Q: What is the target, and where does the binder sit on it?

A: It is a SUEL-type lectin domain-containing protein from the fish Nothobranchius. The binder, a nanobody, covers a patch of strands with neighbouring loop and helix residues. All structures and binding effects here are predicted by computation, and none is measured in a laboratory.

Q: Here is the target sequence: MASGLLFLLLLGIGGNMFSEAVSPIDHLIVCEDSMAELKCPQDQGIHVYYAVYGRHDTTTCSFGRPPSQLQNVTCFSFTKLITKNCNGKYNCRITASNSEFGDPCVGTYKYLDVAYSCMYPL

And the starting nanobody: EVQLVESGGGLVQPGGSLTLSCAASGFTISSSNVAWYRQAPGKKRELVAGVTIFGLTGYMDSVKGRFTISRDNAKNSVYLQMNSLRAEDTAVYYCAAWDFDDSTLDYWGQGTLVTVSS

This is the structural model for those sequences.
Amino acid sequence: MASGLLFLLLLGIGGNMFSEAVSPIDHLIVCEDSMAELKCPQDQGIHVYYAVYGRHDTTTCSFGRPPSQLQNVTCFSFTKLITKNCNGKYNCRITASNSEFGDPCVGTYKYLDVAYSCMYPL
Amino acid sequence: EVQLVESGGGLVQPGGSLTLSCAASGFTISSSNVAWYRQAPGKKRELVAGVTIFGLTGYMDSVKGRFTISRDNAKNSVYLQMNSLRAEDTAVYYCAAWDFDDSTLDYWGQGTLVTVSS
């Protein structure tokens, strides 16, 4: 495999498989008080579909957290800051925090969920 | 032309229900993130509920369990079902969408007034 990201549309029988394709939608998860980097191949730009700060399941970013911090799974705040700061860039550093996005649900351990793809420039 | 048109606002008693509708024309709502905002007089506009292009929904705490956002792609519309209405829900409600192709581009309706009064 000489290519980057690979998504399965054909059955891989007995070994190597996958061709590199235009990515489906990917998600970058950044747990509360963590940083991460959105990154595309150098000839592509980030295209953000949405970014939400909150919690919408009980298992993401759950390690070491008491169950009481994981129960509110309808905790939801949209943000356009990731789009504003990252779209069109090949890479972009992002931080998930209440100070950046506000706290949509006090007492819930939150994460930033960025839905994005990498796109060639037009 | 791209438009969002809200409807369904009106006067209702506390404990009552209303369904707000947000109908899109000039683009396909299924390719948009959609949110309902509200603004009471003298207050900042606040996010009430949202639905992403993948169907993830979320709510502000004060409406959770009372309001439900839903998407009807066949009618190119998004709805806000508002139950157990309270006086503090009185506001102008706005529908907003941002497009799959350019998520920095916002479309807003003109708003629909909801008044909760006994």

Numbering each chain sequentially, without an antibody scheme, how do they meet?

A: The binder's CDR1 meets target Tyr49 and Phe78. CDR2 stretches from target Ile25 and Tyr50 to Thr74, while CDR3 reaches target His47, Tyr49, Phe78, Lys80 and Thr83.

Q: Taking that as the baseline, what does p.Thr52Tyr do?

A: Thr52 in CDR2 rests against target Tyr50 and Phe78. The variant is predicted to bind far worse. No reliable pose emerges, probably because a large ring cannot fit where the small threonine meets those aromatics.

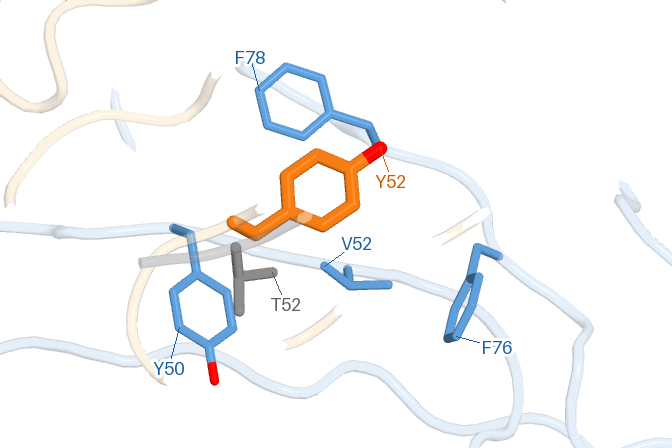
The p.Thr52Tyr site, with the old side chain in gray, the new one in orange, and target Tyr50, Val52, Phe76 and Phe78 in blue. The close-ups each come from a single predicted structure, whose polar contacts are dashed; some don't hold up in repeat predictions, and the text doesn't count them.

Q: What about p.Tyr59His?

A: Tyr59 in CDR2 lies against target Thr74, and their backbones share a hydrogen bond. This is a predicted gain, so His59 enters the baseline. Histidine keeps both contacts and adds another hydrogen bond to Thr74, which may outweigh binder Lys64 losing touch with that residue.

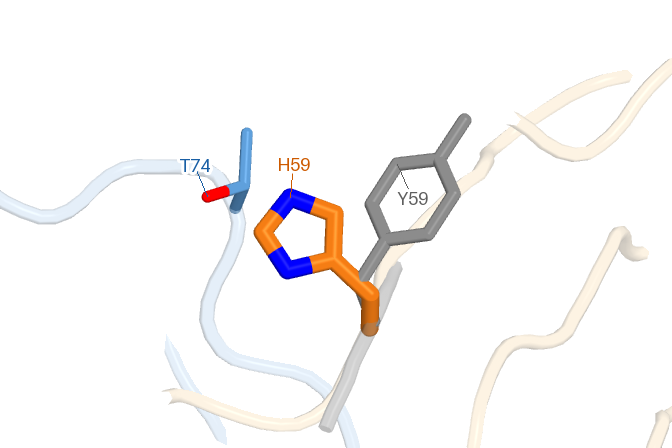
The p.Tyr59His mutation beside target Thr74.

Q: And p.Gly50Gln with p.Leu105Arg?

A: Gly50 in CDR2 only grazes target Phe76 and Phe78, and Leu105 in CDR3 has no lasting target contact. The pair brings a large predicted loss. The complex cannot be placed with confidence. Glutamine may crowd the phenylalanines where glycine leaves room, though the arginine could also be responsible.

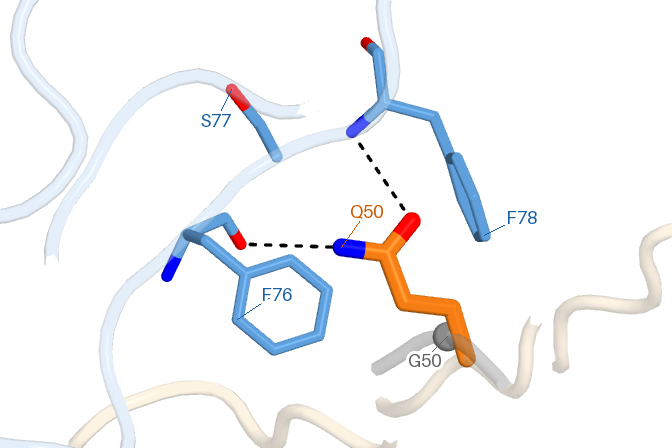
The p.Gly50Gln mutation with target Phe76, Ser77 and Phe78.

Q: How does p.Ser103Pro fare?

A: In the baseline, Ser103 in CDR3 brushes target Val48, Lys80, Thr83 and Asn87. Predicted binding is about the same, so serine stays. Proline settles against Thr83 and binder Ile53 picks up target Tyr50, apparently without net benefit.

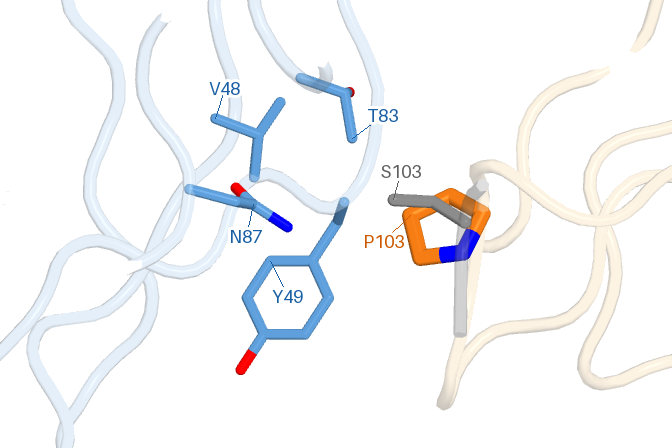
The p.Ser103Pro mutation among target Val48, Tyr49, Thr83 and Asn87.

Q: What happens with p.Gly58Phe and p.Phe100Asp together?

A: Gly58 in CDR2 lightly touches target Thr74 and Phe76. Phe100 in CDR3 leans on target Tyr49, and its backbone hydrogen-bonds to target His47. This variant is predicted to bind far worse and has no dependable pose. Added bulk at 58, a charge replacing a nonpolar ring at 100, or both could be the cause.

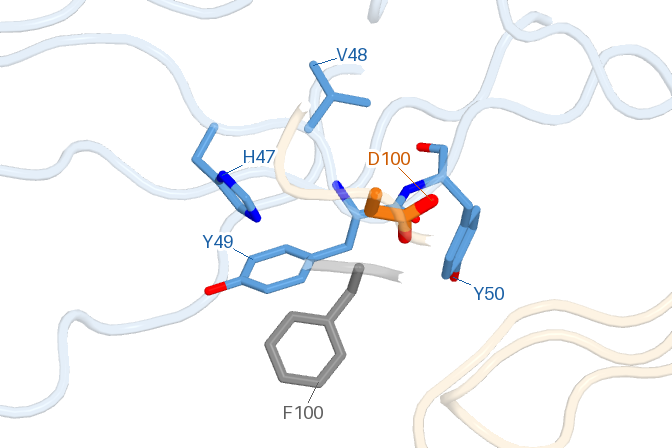
The p.Phe100Asp mutation, with the variant laid onto the earlier design's pose, near target His47, Val48, Tyr49 and Tyr50.

Q: What does p.Phe54Tyr do?

A: Phe54 in CDR2 nestles against target Ile25, Tyr49 and Tyr50. The result is a predicted loss. Tyrosine keeps Ile25 and Tyr50 but gives up Tyr49. Elsewhere, binder Ile53 gains target Tyr50, and binder Phe100 loses its hydrogen bond to His47. The added hydroxyl may sit awkwardly in this largely nonpolar patch.

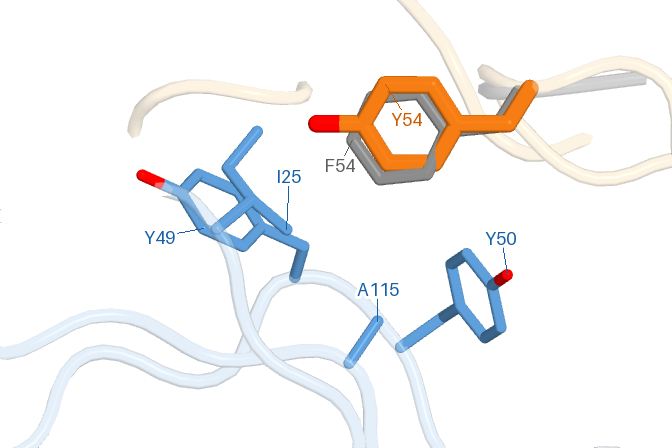
The p.Phe54Tyr mutation with target Ile25, Tyr49, Tyr50 and Ala115.

Q: And p.Phe100Glu with p.Asp106Trp?

A: Phe100 contacts target His47 and Tyr49, while Asp106, also in CDR3, forms a salt bridge with target Lys80. The variant is predicted to bind worse. Glu100 retains the old contacts, and binder Phe54 gains target Ala115. Trp106 touches Lys80 but cannot pair with its charge, and binder Trp98 loses Lys80. The missing salt bridge is a plausible cause, although neither mutation is isolated.

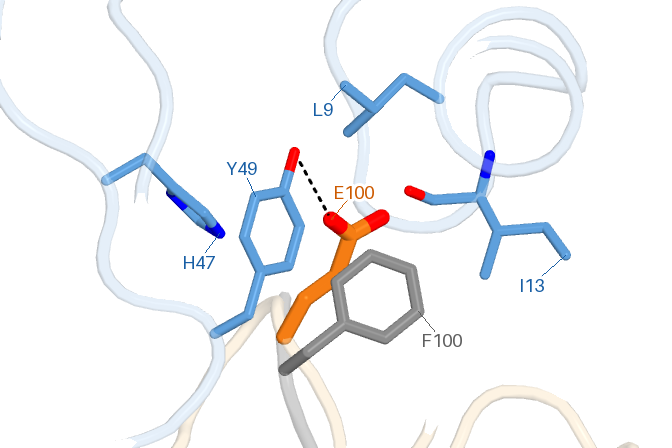
The p.Phe100Glu mutation with target Leu9, Ile13, His47 and Tyr49.

Q: What about p.Val34Leu combined with p.Ser103Pro?

A: Val34 in CDR1 hardly reaches target Phe78, and Ser103 has only its faint contacts around target Thr83. Together the mutations give a predicted gain, and both join the baseline. Pro103 rests on Thr83, and binder Phe100 now also lies against target His47. Since proline alone is neutral, Leu34 seems to matter, by itself or with proline. It still only skims Phe78, so its effect may be indirect, perhaps through loop positioning.

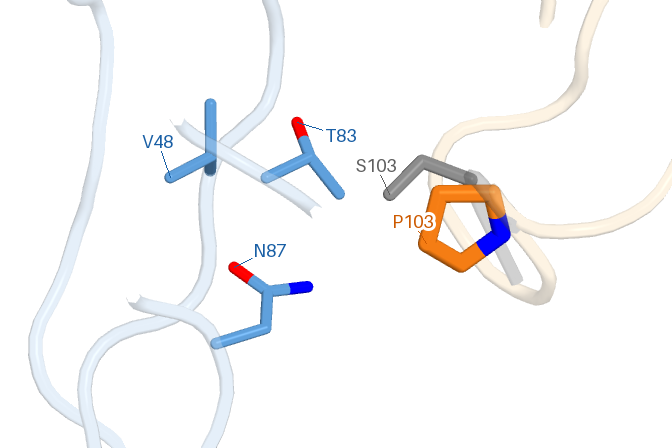
The p.Ser103Pro mutation beside target Val48, Thr83 and Asn87.

Q: How does p.Phe54Ile compare with that baseline?

A: Phe54 still spans target Ile25, Tyr49 and Tyr50. With isoleucine, the nanobody is predicted to bind worse. Of those partners, only Tyr50 remains. Binder Ile53 gains Tyr50, but binder Leu56 and Phe100 lose their packing against target Phe76 and His47, respectively. A shorter, branched side chain probably cannot cover what the flat ring does.

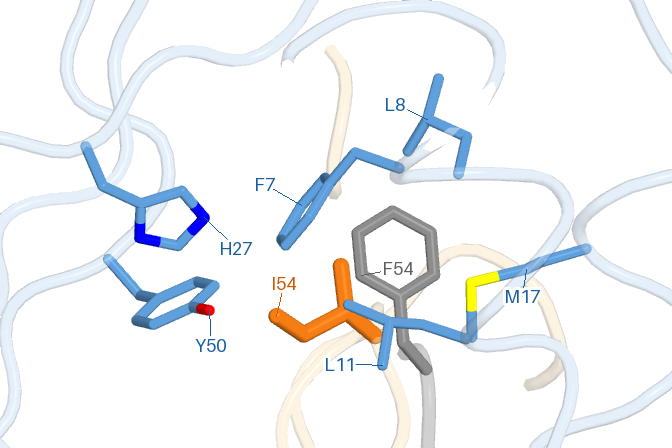
The p.Phe54Ile mutation, with the old binder laid onto the new pose, and target Phe7, Leu8, Leu11, Met17, His27 and Tyr50.

Q: What does p.Phe100Trp do?

A: Phe100 lies against target His47 and Tyr49, with its backbone hydrogen bond to His47. Predicted binding is essentially unchanged, and the baseline holds. Tryptophan touches both residues but lacks the hydrogen bond, so a larger ring seems tolerated without helping.

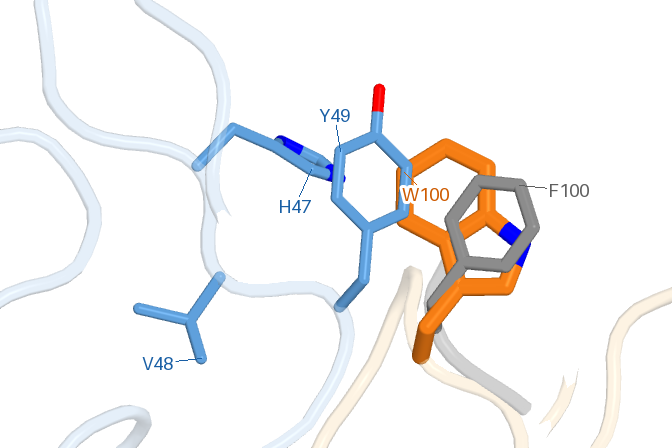
The p.Phe100Trp mutation with target His47, Val48 and Tyr49.

Q: And p.Asp101Ser, next door?

A: Asp101 in CDR3 makes only glancing contact with target His47. There is no appreciable predicted change, so aspartate stays. Serine is just as peripheral, which suggests that this charge contributes little.

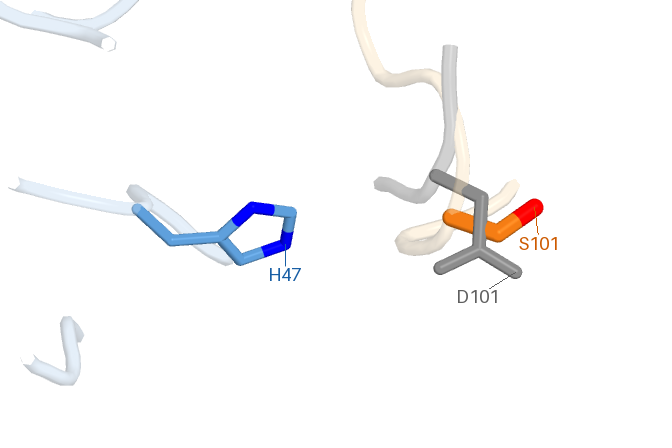
The p.Asp101Ser mutation near target His47.

Q: What comes of p.Asn33Gln with p.His59Tyr?

A: Asn33 in CDR1 hydrogen-bonds to the backbone of target Tyr49 and touches target Phe78. His59 pairs backbone to backbone with target Thr74. The predicted loss is large. Gln33 keeps its contacts and adds target Tyr50, while Tyr59 keeps the backbone bond and leans on Thr74. However, binder Thr52 and Leu56 lose target Phe76, and binder Phe54 loses Tyr49. The longer glutamine may displace CDR2, but the variant also undoes the earlier gain at 59.

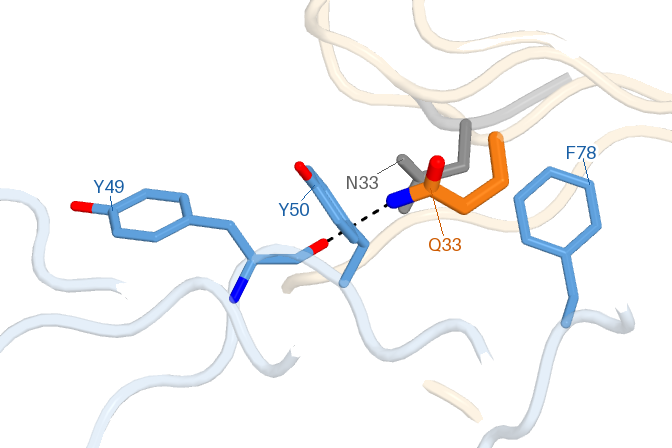
The p.Asn33Gln mutation among target Tyr49, Tyr50 and Phe78.

Q: What about p.Ile53Arg?

A: Ile53 in CDR2 sits against target Tyr49. The arginine variant is predicted to bind far worse. With no trustworthy pose, the reason is uncertain, but a long, charged side chain may be hard to accommodate beside the target's tyrosines.

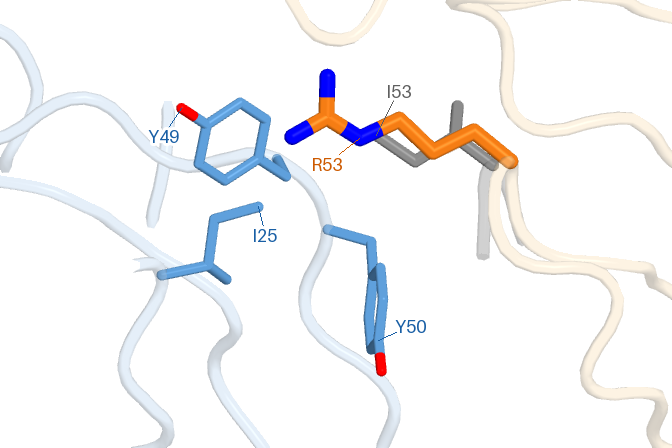
The p.Ile53Arg mutation, with the variant laid onto the earlier design's pose, near target Ile25, Tyr49 and Tyr50.

Q: How do p.Asn33Gln and p.Trp98Glu fare together?

A: Asn33 contacts target Tyr49 and Phe78, and Trp98 in CDR3 lies across target Phe78 and Lys80. The pair produces a large predicted loss. Gln33 keeps the Tyr49 hydrogen bond and reaches target Tyr50, and Glu98 forms a salt bridge with Lys80, but neither covers Phe78. The framework gains contacts with target Ser77 and Asn72, while binder Phe54, Leu56 and Phe100 each lose some contact. Uncovering Phe78 may cost more than a salt bridge repays, though the two mutations' shares are unknown.

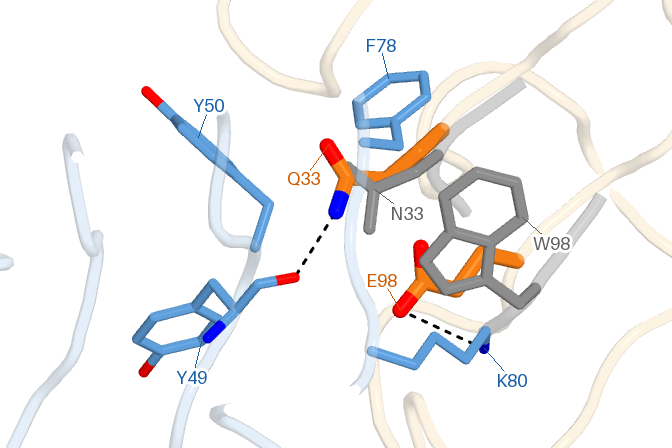
The p.Asn33Gln and p.Trp98Glu mutations with target Tyr49, Tyr50, Phe78 and Lys80.

Q: And p.Thr52Leu with p.Phe54Met?

A: Thr52 touches target Tyr50, Phe76 and Phe78, and Phe54 touches target Ile25, Tyr49 and Tyr50. This variant is predicted to bind far worse. Met54 keeps the ring's partners, but Leu52 loses Phe76. Binder Asn33 slips off Phe78, binder His59 loses its backbone bond to target Thr74, and binder Phe100 no longer rests on target His47. Extra bulk at 52 may shift the interface, consistent with the tyrosine result there, though methionine could contribute.

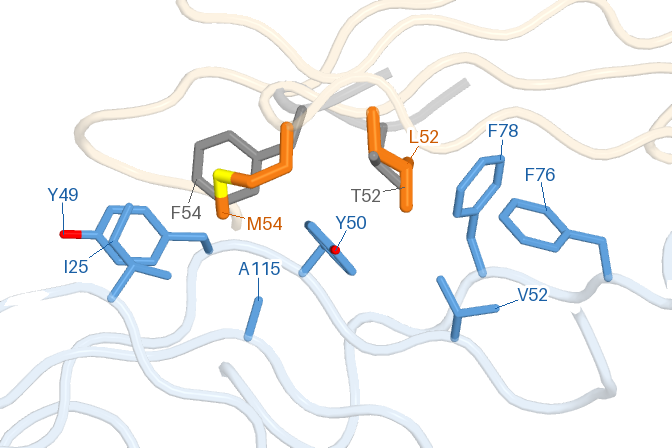
The p.Phe54Met and p.Thr52Leu mutations with target Ile25, Tyr49, Tyr50, Phe76 and Phe78.

Q: What does p.Phe100Val do?

A: Phe100 rests on target His47 and Tyr49 and hydrogen-bonds to His47 through its backbone. The valine variant is predicted to bind far better and becomes the baseline. Val100 touches both residues without that hydrogen bond. Binder framework residue Leu47 gains target Ser77, while binder Ile53 leaves Tyr49. A compact side chain may let the nanobody seat more comfortably, but the contacts do not explain so large a gain.

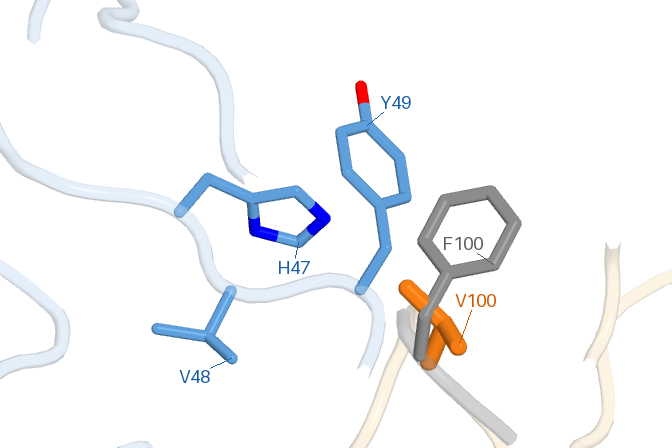
The p.Phe100Val mutation with target His47, Val48 and Tyr49.

Q: Which design comes out best overall?

A: The one carrying p.Val34Leu, p.Tyr59His, p.Phe100Val and p.Ser103Pro. It is predicted to bind far better than the start, and its interface is modelled with confidence.

Its sequence is: EVQLVESGGGLVQPGGSLTLSCAASGFTISSSNLAWYRQAPGKKRELVAGVTIFGLTGHMDSVKGRFTISRDNAKNSVYLQMNSLRAEDTAVYYCAAWDVDDPTLDYWGQGTLVTVSS

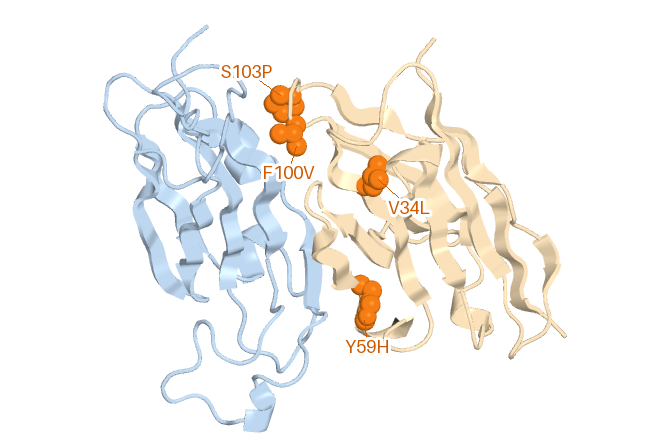
The whole final complex, with the target in pale blue, the binder in pale orange and the side chains that differ from the start as orange spheres.

Q: So what does this target want from a binder?

A: The predictions favor close-fitting, mostly nonpolar cover for target Tyr49, Tyr50, Phe76 and Phe78. On the binder, that means a small residue at 52, phenylalanine at 54 and compact valine at 100, supported by Ala35, Leu47, Leu56 and Trp98. Leu34 and Pro103 are favored as a pair.

Polar contacts complete the modelled interface. Binder Asn33 bonds to the backbone of target Tyr49, binder His59 to target Thr74 and binder Asp61 to target Asn72, while binder Asp106 pairs with target Lys80.

The predictions argue against a bulky residue at binder position 52, arginine at 53, and tyrosine or isoleucine at 54. Less certainly, since the evidence comes from paired mutations, they disfavor enlarging Gly50 or Gly58, lengthening Asn33, placing acids at 98 or 100, and giving up the salt bridge at 106.